# Study Guide: Binder Substitutions on a Four-Helix Target

Target, a four helix bundle protein from Archaea: MFWKKDHSKKVMHLFIDMYSAITAKNKHGAPRWKKYDSSTKKLRRLIEKESTVGAMCFDIDGERLSILDILSKLDSMERTQFREMSDLIYKATRASS

Starting binder: EDEDEDEDEDEDEDLDVPEMSVEEVKNIIESIKEFVINEEGVEFLNELLEEFKKTNSKRLLAGIMFLHQLVTIIYLLKNNQ

Co-folded model of the target and the binder:
């Protein structure tokens, strides 16, 4: 069964938490960045131990990146830009359905 | 006065995901797979799609969409022209 092989279920739960944090707003109308950061910290520790997601290797436009590498690049982005790009991709995904 | 503040609710209920067919989710998975170069990564994505087929889970879709956003944002940054 997919969820019993390694830490994949926990990793997917953390992805869901991170997605929820950037798409749902707190009572002040802002993304829940504190929750995003907490989830990202847990994810980094989990991937370092053992997970299929941590073993993924991407080639993006000639650059080889792990999930951890991708997260590090996103951490260097300005949060406004990150949120705007996330919204753009969400809208593009909806438009193709 | 000390109040118990339990703001916890089922996070699945708060997810902002579009309604998507299995075919649409498959297309998202295939898009992510275009960037993956190791067999274990491809197998993980295939298993993810099969789990979505079984469950039709909004939670699972949210996770898939997040993964898609991660790789797509990096791609767009490199190809912003």
């Amino acid at each position: 069964m997919f969820w019993k092989k390694d830490h994949s279920k926990k990793v997917m739960h953390l992805f869901i938490d991170m997605y929820s944090a950037i798409t749902a707003k707190n009572k002040h109308g802002a993304p829940r960045w504190k929750k995003y950061d907490s989830s990202t910290k847990k994810l980094r520790r989990l991937i370092e131990k053992e997970s299929t997601v941590g073993a993924m290797c991407f080639d993006i436009d000639g650059e080889r990146l792990s999930i951890l590498d991708i997260l590090s690049k996103l951490d260097s982005m300005e949060r406004t830009q990150f949120r705007e790009m996330s919204d753009l991709i969400y809208k593009a995904t909806r438009a193709s359905s | 006065e000390d109040e118990d503040e339990d703001e916890d609710e089922d996070e699945d209920e708060d997810l902002d995901v579009p309604e998507m067919s299995v075919e649409e989710v498959k297309n998202i998975i295939e898009s992510i797979k275009e960037f993956v170069i190791n067999e274990e990564g491809v197998e993980f994505l295939n298993e993810l799609l099969e789990e979505f087929k079984k469950t039709n889970s909004k939670r699972l879709l949210a996770g898939i969409m997040f993964l898609h956003q991660l790789v797509t944002i990096i791609y767009l940054l490199k190809n912003n022209q």

Every structure and every outcome described here is computed by a model; none has been measured in an experiment.

## 1. Positions 36, 37, 44 and 59

Problem: The starting design is the template. What does Val36→Ile + Ile37→Met + Phe44→Gln + Arg59→Tyr do, across a loop and helices 3 and 4?

Solution: No real change is expected, so the template stays. Phe44 packs against the target's Phe2, Met12, Thr52, Val53 and Met56; Gln44 keeps only Phe2 and Met56. Met37 retains the backbone pairing with Cys57, and Tyr59 still touches Ile16. Perhaps Gln, though polar, is long enough to cover part of the patch.

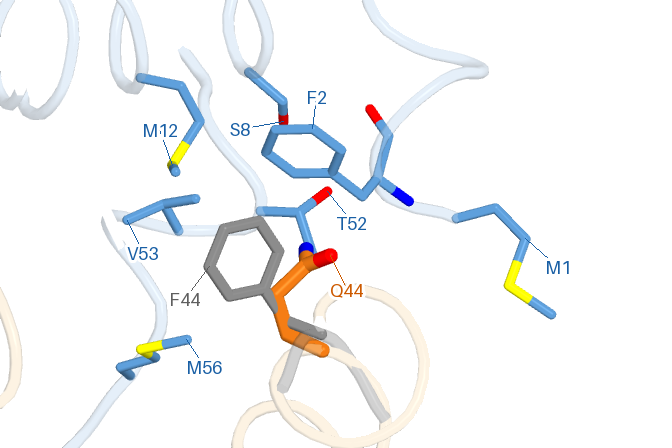
Close-up of Phe44→Gln, old side chain gray, new one orange and target residues, including Phe2, Met12 and Met56, blue. Only one of the repeated predictions is pictured each time, with dashes for its possible hydrogen bonds; the text counts only contacts that most of the models share.

## 2. Positions 44, 47 and 48

Problem: On helix 3, how does Phe44→Tyr + Glu47→Arg + Leu48→Lys fare?

Solution: The model sees the mutant as level with the template, which is kept. Tyr44 still packs on Met12, Val53 and Met56, plausibly because it keeps an aromatic ring. Arg47 gives up Glu47's contact with Phe2, while Lys48 keeps Met12 but not Phe2. Elsewhere, the binder's Glu51 loses its hydrogen bond to Trp3.

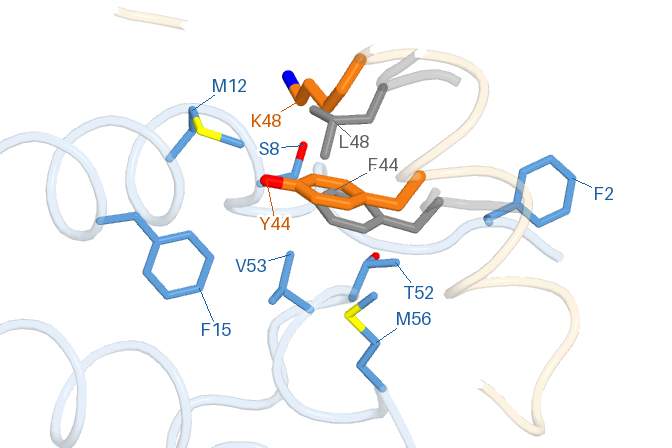
Close-up of Phe44→Tyr and Leu48→Lys, with target residues including Phe2, Met12 and Met56.

## 3. Positions 16, 35 and 73

Problem: Consider Asp16→Phe (loop) + Phe35→Trp (helix 2) + Ile73→Met (helix 4). Better, worse or neither?

Solution: Neither, by the model; the template is unchanged. Phe16 loses the side-chain hydrogen bond to Tyr90 but gains contact with Thr23. Trp35 keeps both its packing on Ile60 and its backbone pairing with Asp59. Met73 still sits among Leu74, Phe82, Met85 and Ile89, as might be expected of another large, nonpolar side chain.

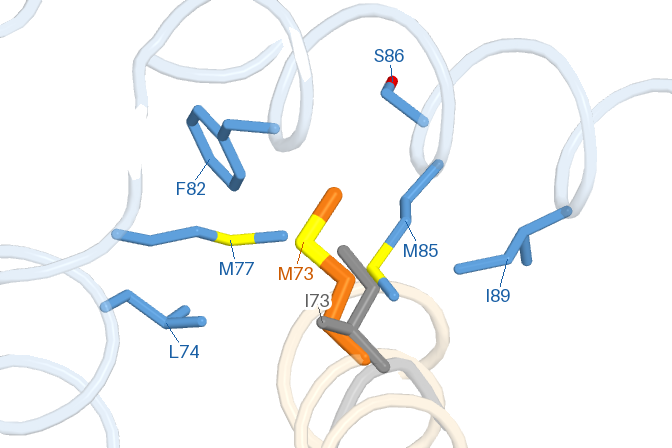
Close-up of Ile73→Met, with target residues including Leu74, Phe82, Met85 and Ile89.

## 4. Positions 35, 44, 48 and 64

Problem: What follows from Phe35→Val + Phe44→Glu + Leu48→Val + Ile64→Asn, spread over helices 2, 3 and 4?

Solution: This mutant is far less likely to bind, by the model, and is dropped. In the template, Phe35 packs on Ile60, and Phe44 and Leu48 cover Met12. The model settles on no reliable placement for the mutant, so its new contacts cannot be read. A negative charge at 44, facing mostly nonpolar residues, is one possible cause, but the four substitutions are not separated.

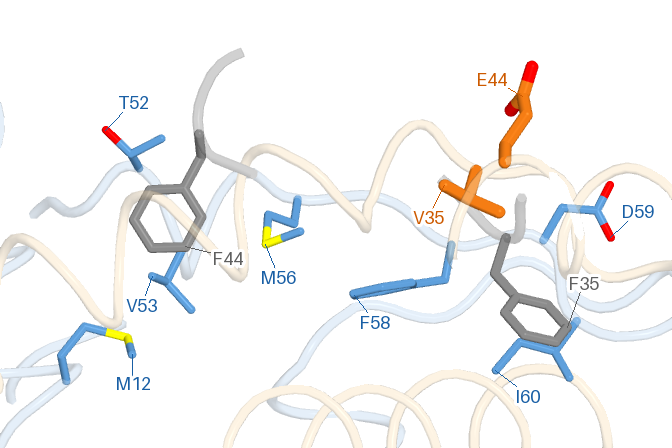
Close-up of Phe44→Glu and Phe35→Val, the mutant laid onto the earlier design's pose, with target residues including Met12, Met56, Asp59 and Ile60.

## 5. Positions 36, 37, 38 and 47

Problem: The loop before helix 3, and helix 3 itself, take Val36→Gly + Ile37→Pro + Asn38→Ser + Glu47→Met. What is the prediction?

Solution: The set is expected to help, and all four substitutions enter the template. Gly36 gains a backbone hydrogen bond to Arg64. Pro37 gives up Ile37's backbone pairing with Cys57, but Ser38 now makes one, and its side chain still hydrogen-bonds to the backbone of Ala55 and Cys57. Met47 replaces contact with Phe2 by contact with Trp3 and Ser8. Nonpolar Met may suit Trp3 better than charged Glu would, though no single substitution can claim the gain.

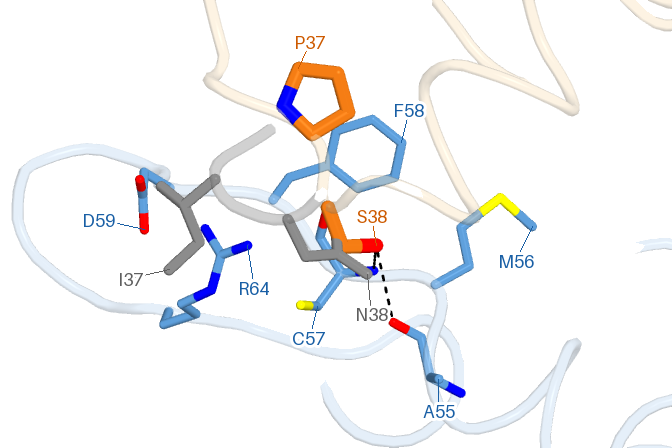
Close-up of Asn38→Ser and Ile37→Pro, with target residues including Cys57, Phe58 and Arg64.

## 6. Positions 18, 47, 72 and 73

Problem: How does the new template respond to Pro18→Asp + Met47→Val + Thr72→Leu + Ile73→His?

Solution: It is expected to suffer, and the template stands. Asp18 gains a salt bridge with Arg94, and Leu72 still packs on Ile89. Val47 nearly loses touch with the target. His73 gains a hydrogen bond to Ser86, yet remains surrounded by Leu74, Phe82, Met85 and Ile89, where a polar ring may fit less well than Ile.

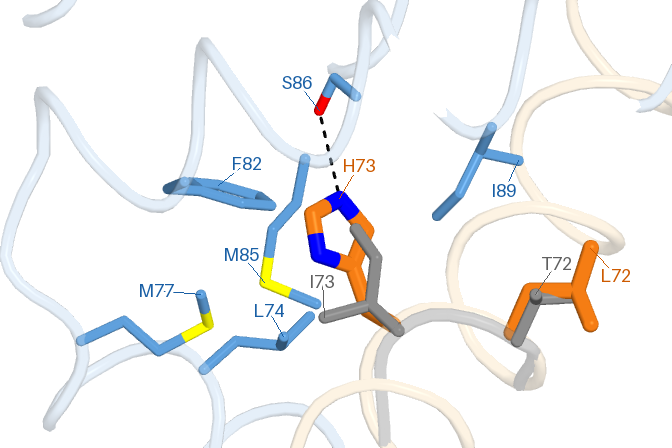
Close-up of Ile73→His and Thr72→Leu, with target residues including Phe82, Met85, Ser86 and Ile89.

## 7. Positions 17, 75, 77 and 78

Problem: Does Val17→Ile + Tyr75→Val + Leu77→Ile + Lys78→Arg, mostly on helix 4, improve matters?

Solution: No: the mutant is less likely to bind, by the model, and is set aside. Arg78 keeps the salt bridge with Glu63 and adds one with Asp61, but lies near the like-charged Lys73. Ile77 loses Met85. Val75 has only marginal contact with Ile60 and Asp61, which Tyr75 packs against; its smaller size may contribute to the decline.

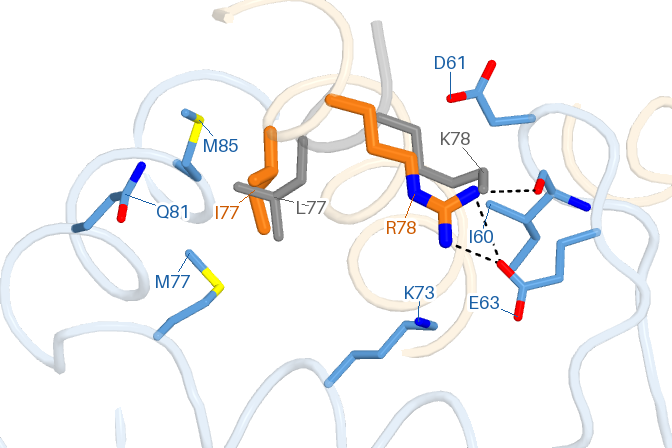
Close-up of Lys78→Arg and Leu77→Ile, with target residues including Asp61, Glu63, Lys73 and Met85.

## 8. Positions 10, 12, 39 and 76

Problem: Asp10→Lys + Asp12→Glu sit near the binder's start, Glu39→Ile on helix 3 and Leu76→Pro on helix 4. What is their joint effect?

Solution: They are expected to hurt, leaving the template as it was. Positions 10 and 12 have no lasting contact with the target in the mutant, and Ile39 still packs on Phe2. Leu76 touches Met85 and Ile89, whereas Pro76 reaches only Met85. The smaller side chain may leave this nonpolar patch less covered.

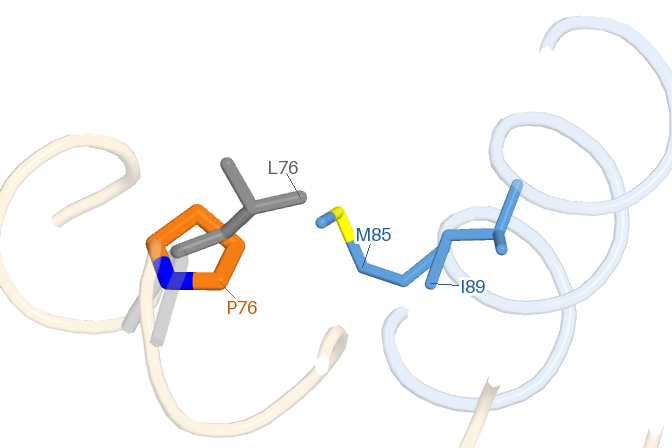
Close-up of Leu76→Pro, with the target's Met85 and Ile89.

## 9. Positions 14, 35, 68 and 79

Problem: What should we expect of Asp14→Glu + Phe35→Gly + His68→Leu + Asn79→Tyr?

Solution: A large drop in predicted binding, so nothing is carried forward. Gly35 keeps the backbone pairing with Asp59 but has no side chain to pack on Phe58 and Ile60, a likely part of the cost. Tyr79 also loses Asn79's hydrogen bond to Asp61. Leu68 gains packing on Ile89, and Glu14, like Asp14, makes no steady contact.

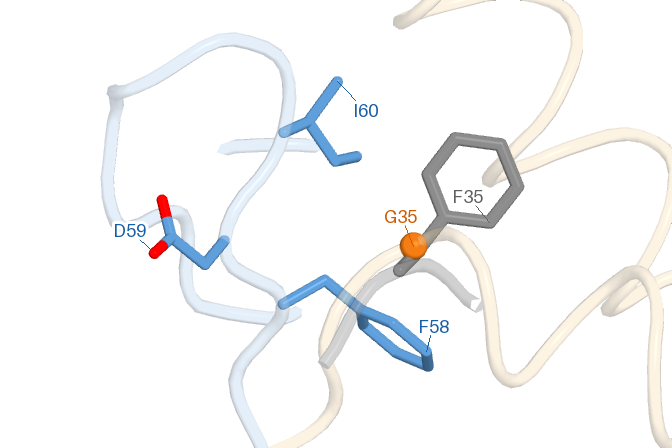
Close-up of Phe35→Gly, with the target's Phe58, Asp59 and Ile60.

## 10. Positions 8, 59, 71 and 75

Problem: Asp8→Gly joins three helix 4 substitutions, Arg59→Phe + Val71→Ile + Tyr75→Phe. Is the result better?

Solution: It is expected to be worse, and the template remains. Yet Phe59 still packs on Ile16, Ile71 on Phe58 and Ile60, and Phe75 on Ile60 and Asp61. Gly8 loses only a faint contact with Lys27 and Arg32, while the binder's Glu39 and Glu40 lose Phe2. These contacts do not clearly explain the drop.

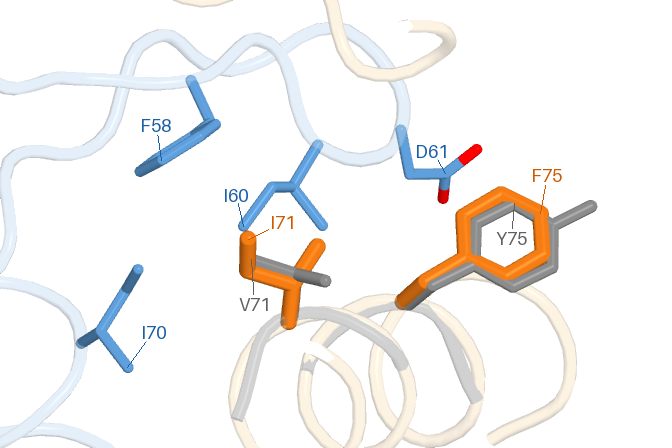
Close-up of Val71→Ile and Tyr75→Phe, with the target's Phe58, Ile60, Asp61 and Ile70.

## 11. Positions 14, 16, 68 and 78

Problem: Can Asp14→Glu + Asp16→Ile + His68→Thr + Lys78→Tyr raise the prediction?

Solution: The mutant is less likely to bind, by the model, and the template is retained. Tyr78 touches more of the target than Lys78, adding Leu65 and Lys73, but replaces the salt bridge with Glu63 by a hydrogen bond. Ile16 gives up Asp16's salt bridge with Lys25 and hydrogen bond to Tyr90. Lost charge pairing may outweigh the added packing. Positions 14 and 68 have only faint contact.

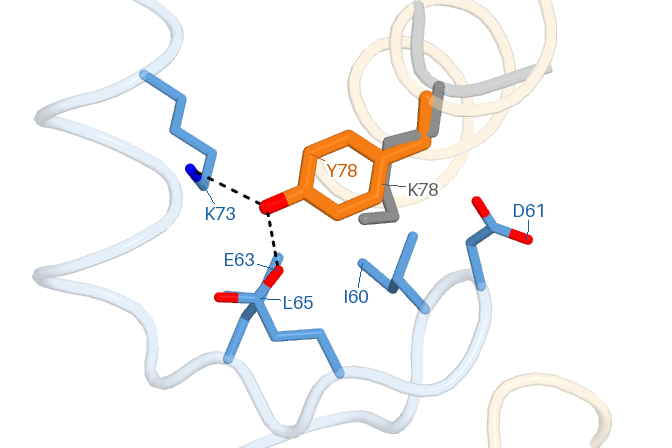
Close-up of Lys78→Tyr, with target residues including Asp61, Glu63, Leu65 and Lys73.

## 12. Positions 8, 14, 24 and 70

Problem: Predict the effect of Asp8→Asn + Asp14→Gly + Glu24→Gln + Leu70→Ala.

Solution: This combination is expected to help, and all four substitutions join the template. Ala70, on helix 4, loses Leu70's packing on the target's Phe15 and Ile70. Gln24 still packs on Ser97, while Asn8 and Gly14 are at most faintly in contact. The binder's Met65 gains Tyr19 and its Phe66 gains Tyr36, but the contacts do not show which substitution matters.

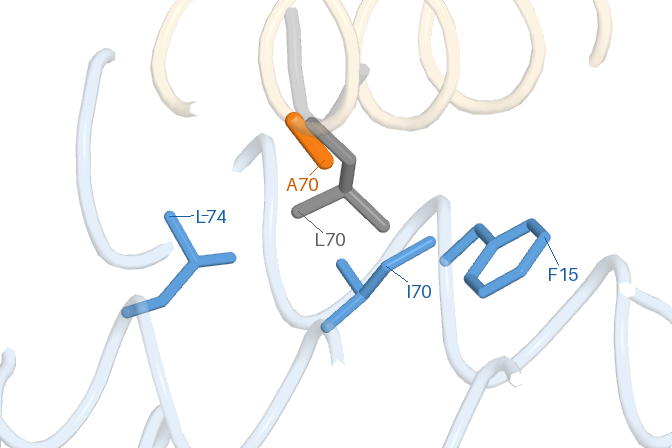
Close-up of Leu70→Ala, with the target's Phe15, Ile70 and Leu74.

## 13. Positions 26, 38 and 76

Problem: Three charged side chains arrive through Lys26→Glu + Ser38→Glu + Leu76→Arg. How does the mutant compare?

Solution: Unfavorably: it is expected to hurt, and the template is kept. Glu38 gains a salt bridge with Arg64 but loses the backbone pairing with Cys57 and the hydrogen bond to Ala55. Position 26 has no steady contact either way. Arg76 still packs on Met85, though a charged side chain may be a poorer partner for that nonpolar residue than Leu.

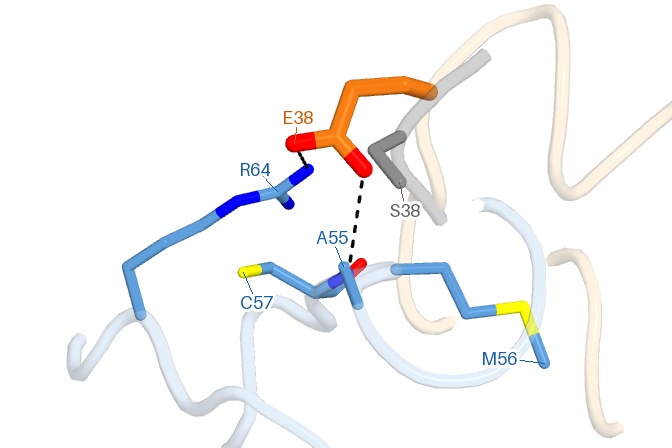
Close-up of Ser38→Glu, with the target's Ala55, Met56, Cys57 and Arg64.

## 14. Positions 4, 37 and 59

Problem: What happens with Asp4→Tyr + Pro37→Ile + Arg59→His?

Solution: The predicted loss is large, and the template is untouched. Tyr4 finds no steady contact, Ile37 still packs on Phe58, and His59 still packs on Ile16. Nearby, Gly36 exchanges its backbone hydrogen bond to Arg64 for backbone pairing with Asp59, and Phe35 loses Phe58. Such modest shifts do not account for so large a drop.

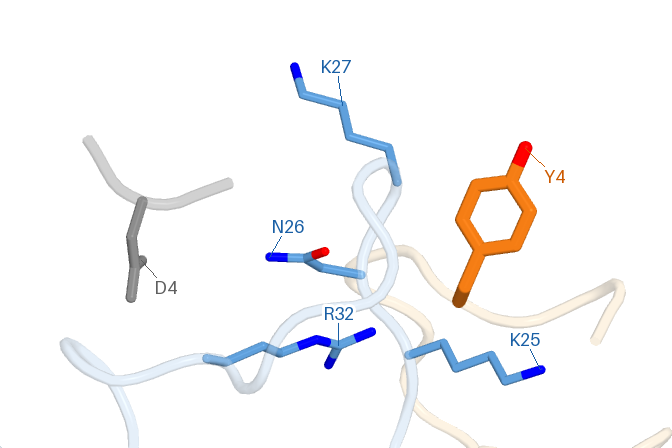
Close-up of Asp4→Tyr, the old binder laid onto the new pose, with the target's Lys25, Asn26, Lys27 and Arg32.

## 15. Positions 43, 44, 65 and 79

Problem: Is Glu43→Phe + Phe44→Leu + Met65→Ile + Asn79→His an improvement?

Solution: By the model it is less likely to bind, so the template holds. Glu43 packs on Met1, Phe2 and Trp3, and its side chain hydrogen-bonds to the backbone of Phe2; Phe43 keeps only Trp3. Because Phe's side chain cannot hydrogen-bond in that way, this lost link may be one cost. Leu44 loses Trp3, Val11 and Phe15, Ile65 loses Tyr90, and His79 still bonds to Asp61.

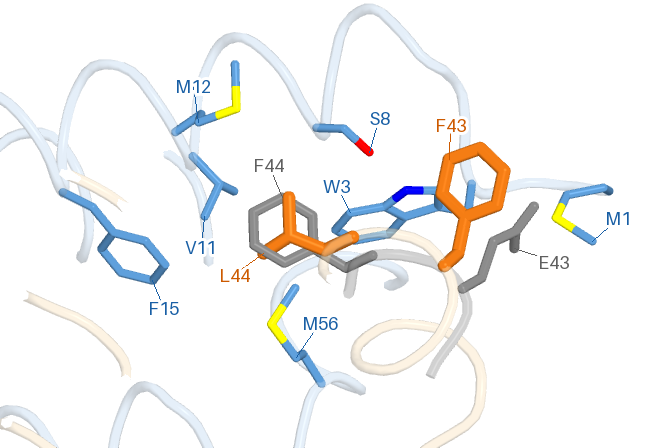
Close-up of Phe44→Leu and Glu43→Phe, with target residues including Met1, Trp3, Val11 and Phe15.

## 16. Positions 13, 14, 35 and 77

Problem: Weigh Glu13→Ser + Gly14→Gln + Phe35→Tyr + Leu77→Phe against the template.

Solution: The two are predicted to be about equal, and the template does not change. Tyr35 keeps Phe35's packing on Phe58 and Ile60 and its backbone pairing with Asp59, consistent with its retained aromatic ring. Phe77 trades Met85 for Gln81 while holding Met77. Ser13 and Gln14 make no steady contact.

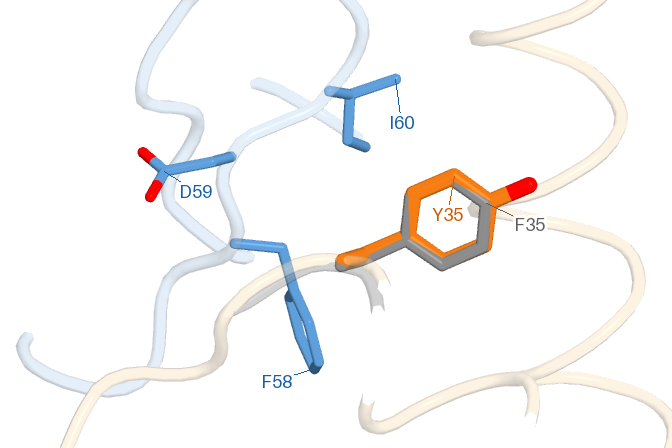
Close-up of Phe35→Tyr, with the target's Phe58, Asp59 and Ile60.

## 17. Positions 60, 74 and 77

Problem: Helix 4 receives three Val residues: Leu60→Val + Ile74→Val + Leu77→Val. What is the forecast?

Solution: The mutant is more likely to bind, by the model, and its three substitutions are carried forward. Val60 still packs on Met12, and Val77 on Met77 and Met85. Val74 keeps Ile60, Ile70 and Lys73 and adds Leu74. Away from these sites, the binder's Glu51 gains a salt bridge with Lys9, an attraction that may contribute.

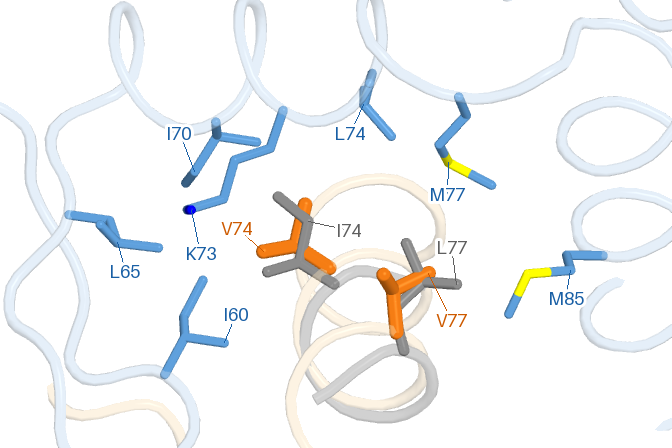
Close-up of Ile74→Val and Leu77→Val, with target residues including Ile60, Ile70, Leu74 and Met85.

## 18. Positions 24, 37, 38 and 69

Problem: How does Gln24→Glu + Pro37→Ile + Ser38→Asn + Gln69→Lys compare with the latest template?

Solution: It is expected to hurt, and the template stays. Glu24 hardly reaches Ser97. Asn38 keeps its bonds to Ala55 and Cys57, but neighboring Gly36 loses its backbone hydrogen bond to Arg64. Lys69 still hydrogen-bonds to Ser86 and gains Tyr19, yet loses Ile89, perhaps because a charged side chain suits that nonpolar residue less well.

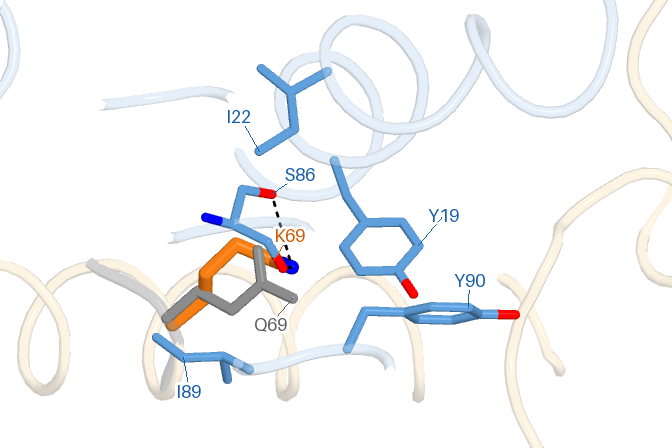
Close-up of Gln69→Lys, with target residues including Tyr19, Ser86 and Ile89.

## The final design

The overall best is the mutant from trial 17, which also carries the substitutions kept from trials 5 and 12. Its predicted advantage over the starting design is large.

Final binder: EDEDEDENEDEDEGLDVPEMSVEQVKNIIESIKEFGPSEEGVEFLNMLLEEFKKTNSKRVLAGIMFLHQAVTIVYLVKNNQ

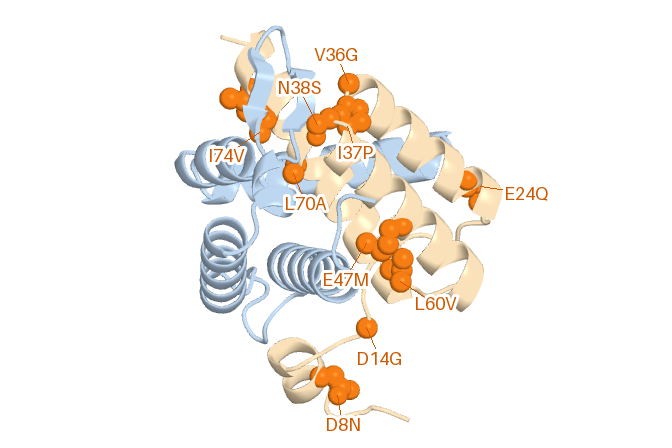
The whole final complex, target pale blue and binder pale orange, with side chains that differ from the start as orange spheres.

## What this target wants from a binder

The predictions favor a nonpolar helix 4. Phe66, never varied, packs among the target's Phe15, Met18, Tyr19, Ile22 and Tyr36. Position 73 accepts Ile or Met, while His appears only in a weaker mutant. Val works at 74 and 77. Leu76 is best left alone: Pro and Arg both come with losses.

At 35, an aromatic side chain is the safest choice. Trp and Tyr are tolerated, whereas Val and Gly occur in the two mutants that fall far behind with changes there. At 44, Phe remains a sound choice, although Gln and Tyr cost nothing visible in their sets; Glu and Leu accompany declines.

The Gly36-Pro37-Ser38 loop arrives as part of a favorable set, offering backbone hydrogen bonds to Arg64 and Cys57. Both later returns to Ile37 accompany losses, but never alone.

Polar partners belong at the edges: Lys78 with Glu63, Asn79 with Asp61, Gln69 with Ser86 and Glu43 with the backbone of Phe2. Replacements at these positions all sit in weaker mutants, so keeping them is prudent rather than proven necessary. What to avoid is trading such a link for bulk, or placing charge against the nonpolar patches. Even that second rule has limits, since Lys48 is tolerated in its set. Added contacts alone do not guarantee a better prediction, as Tyr78 shows.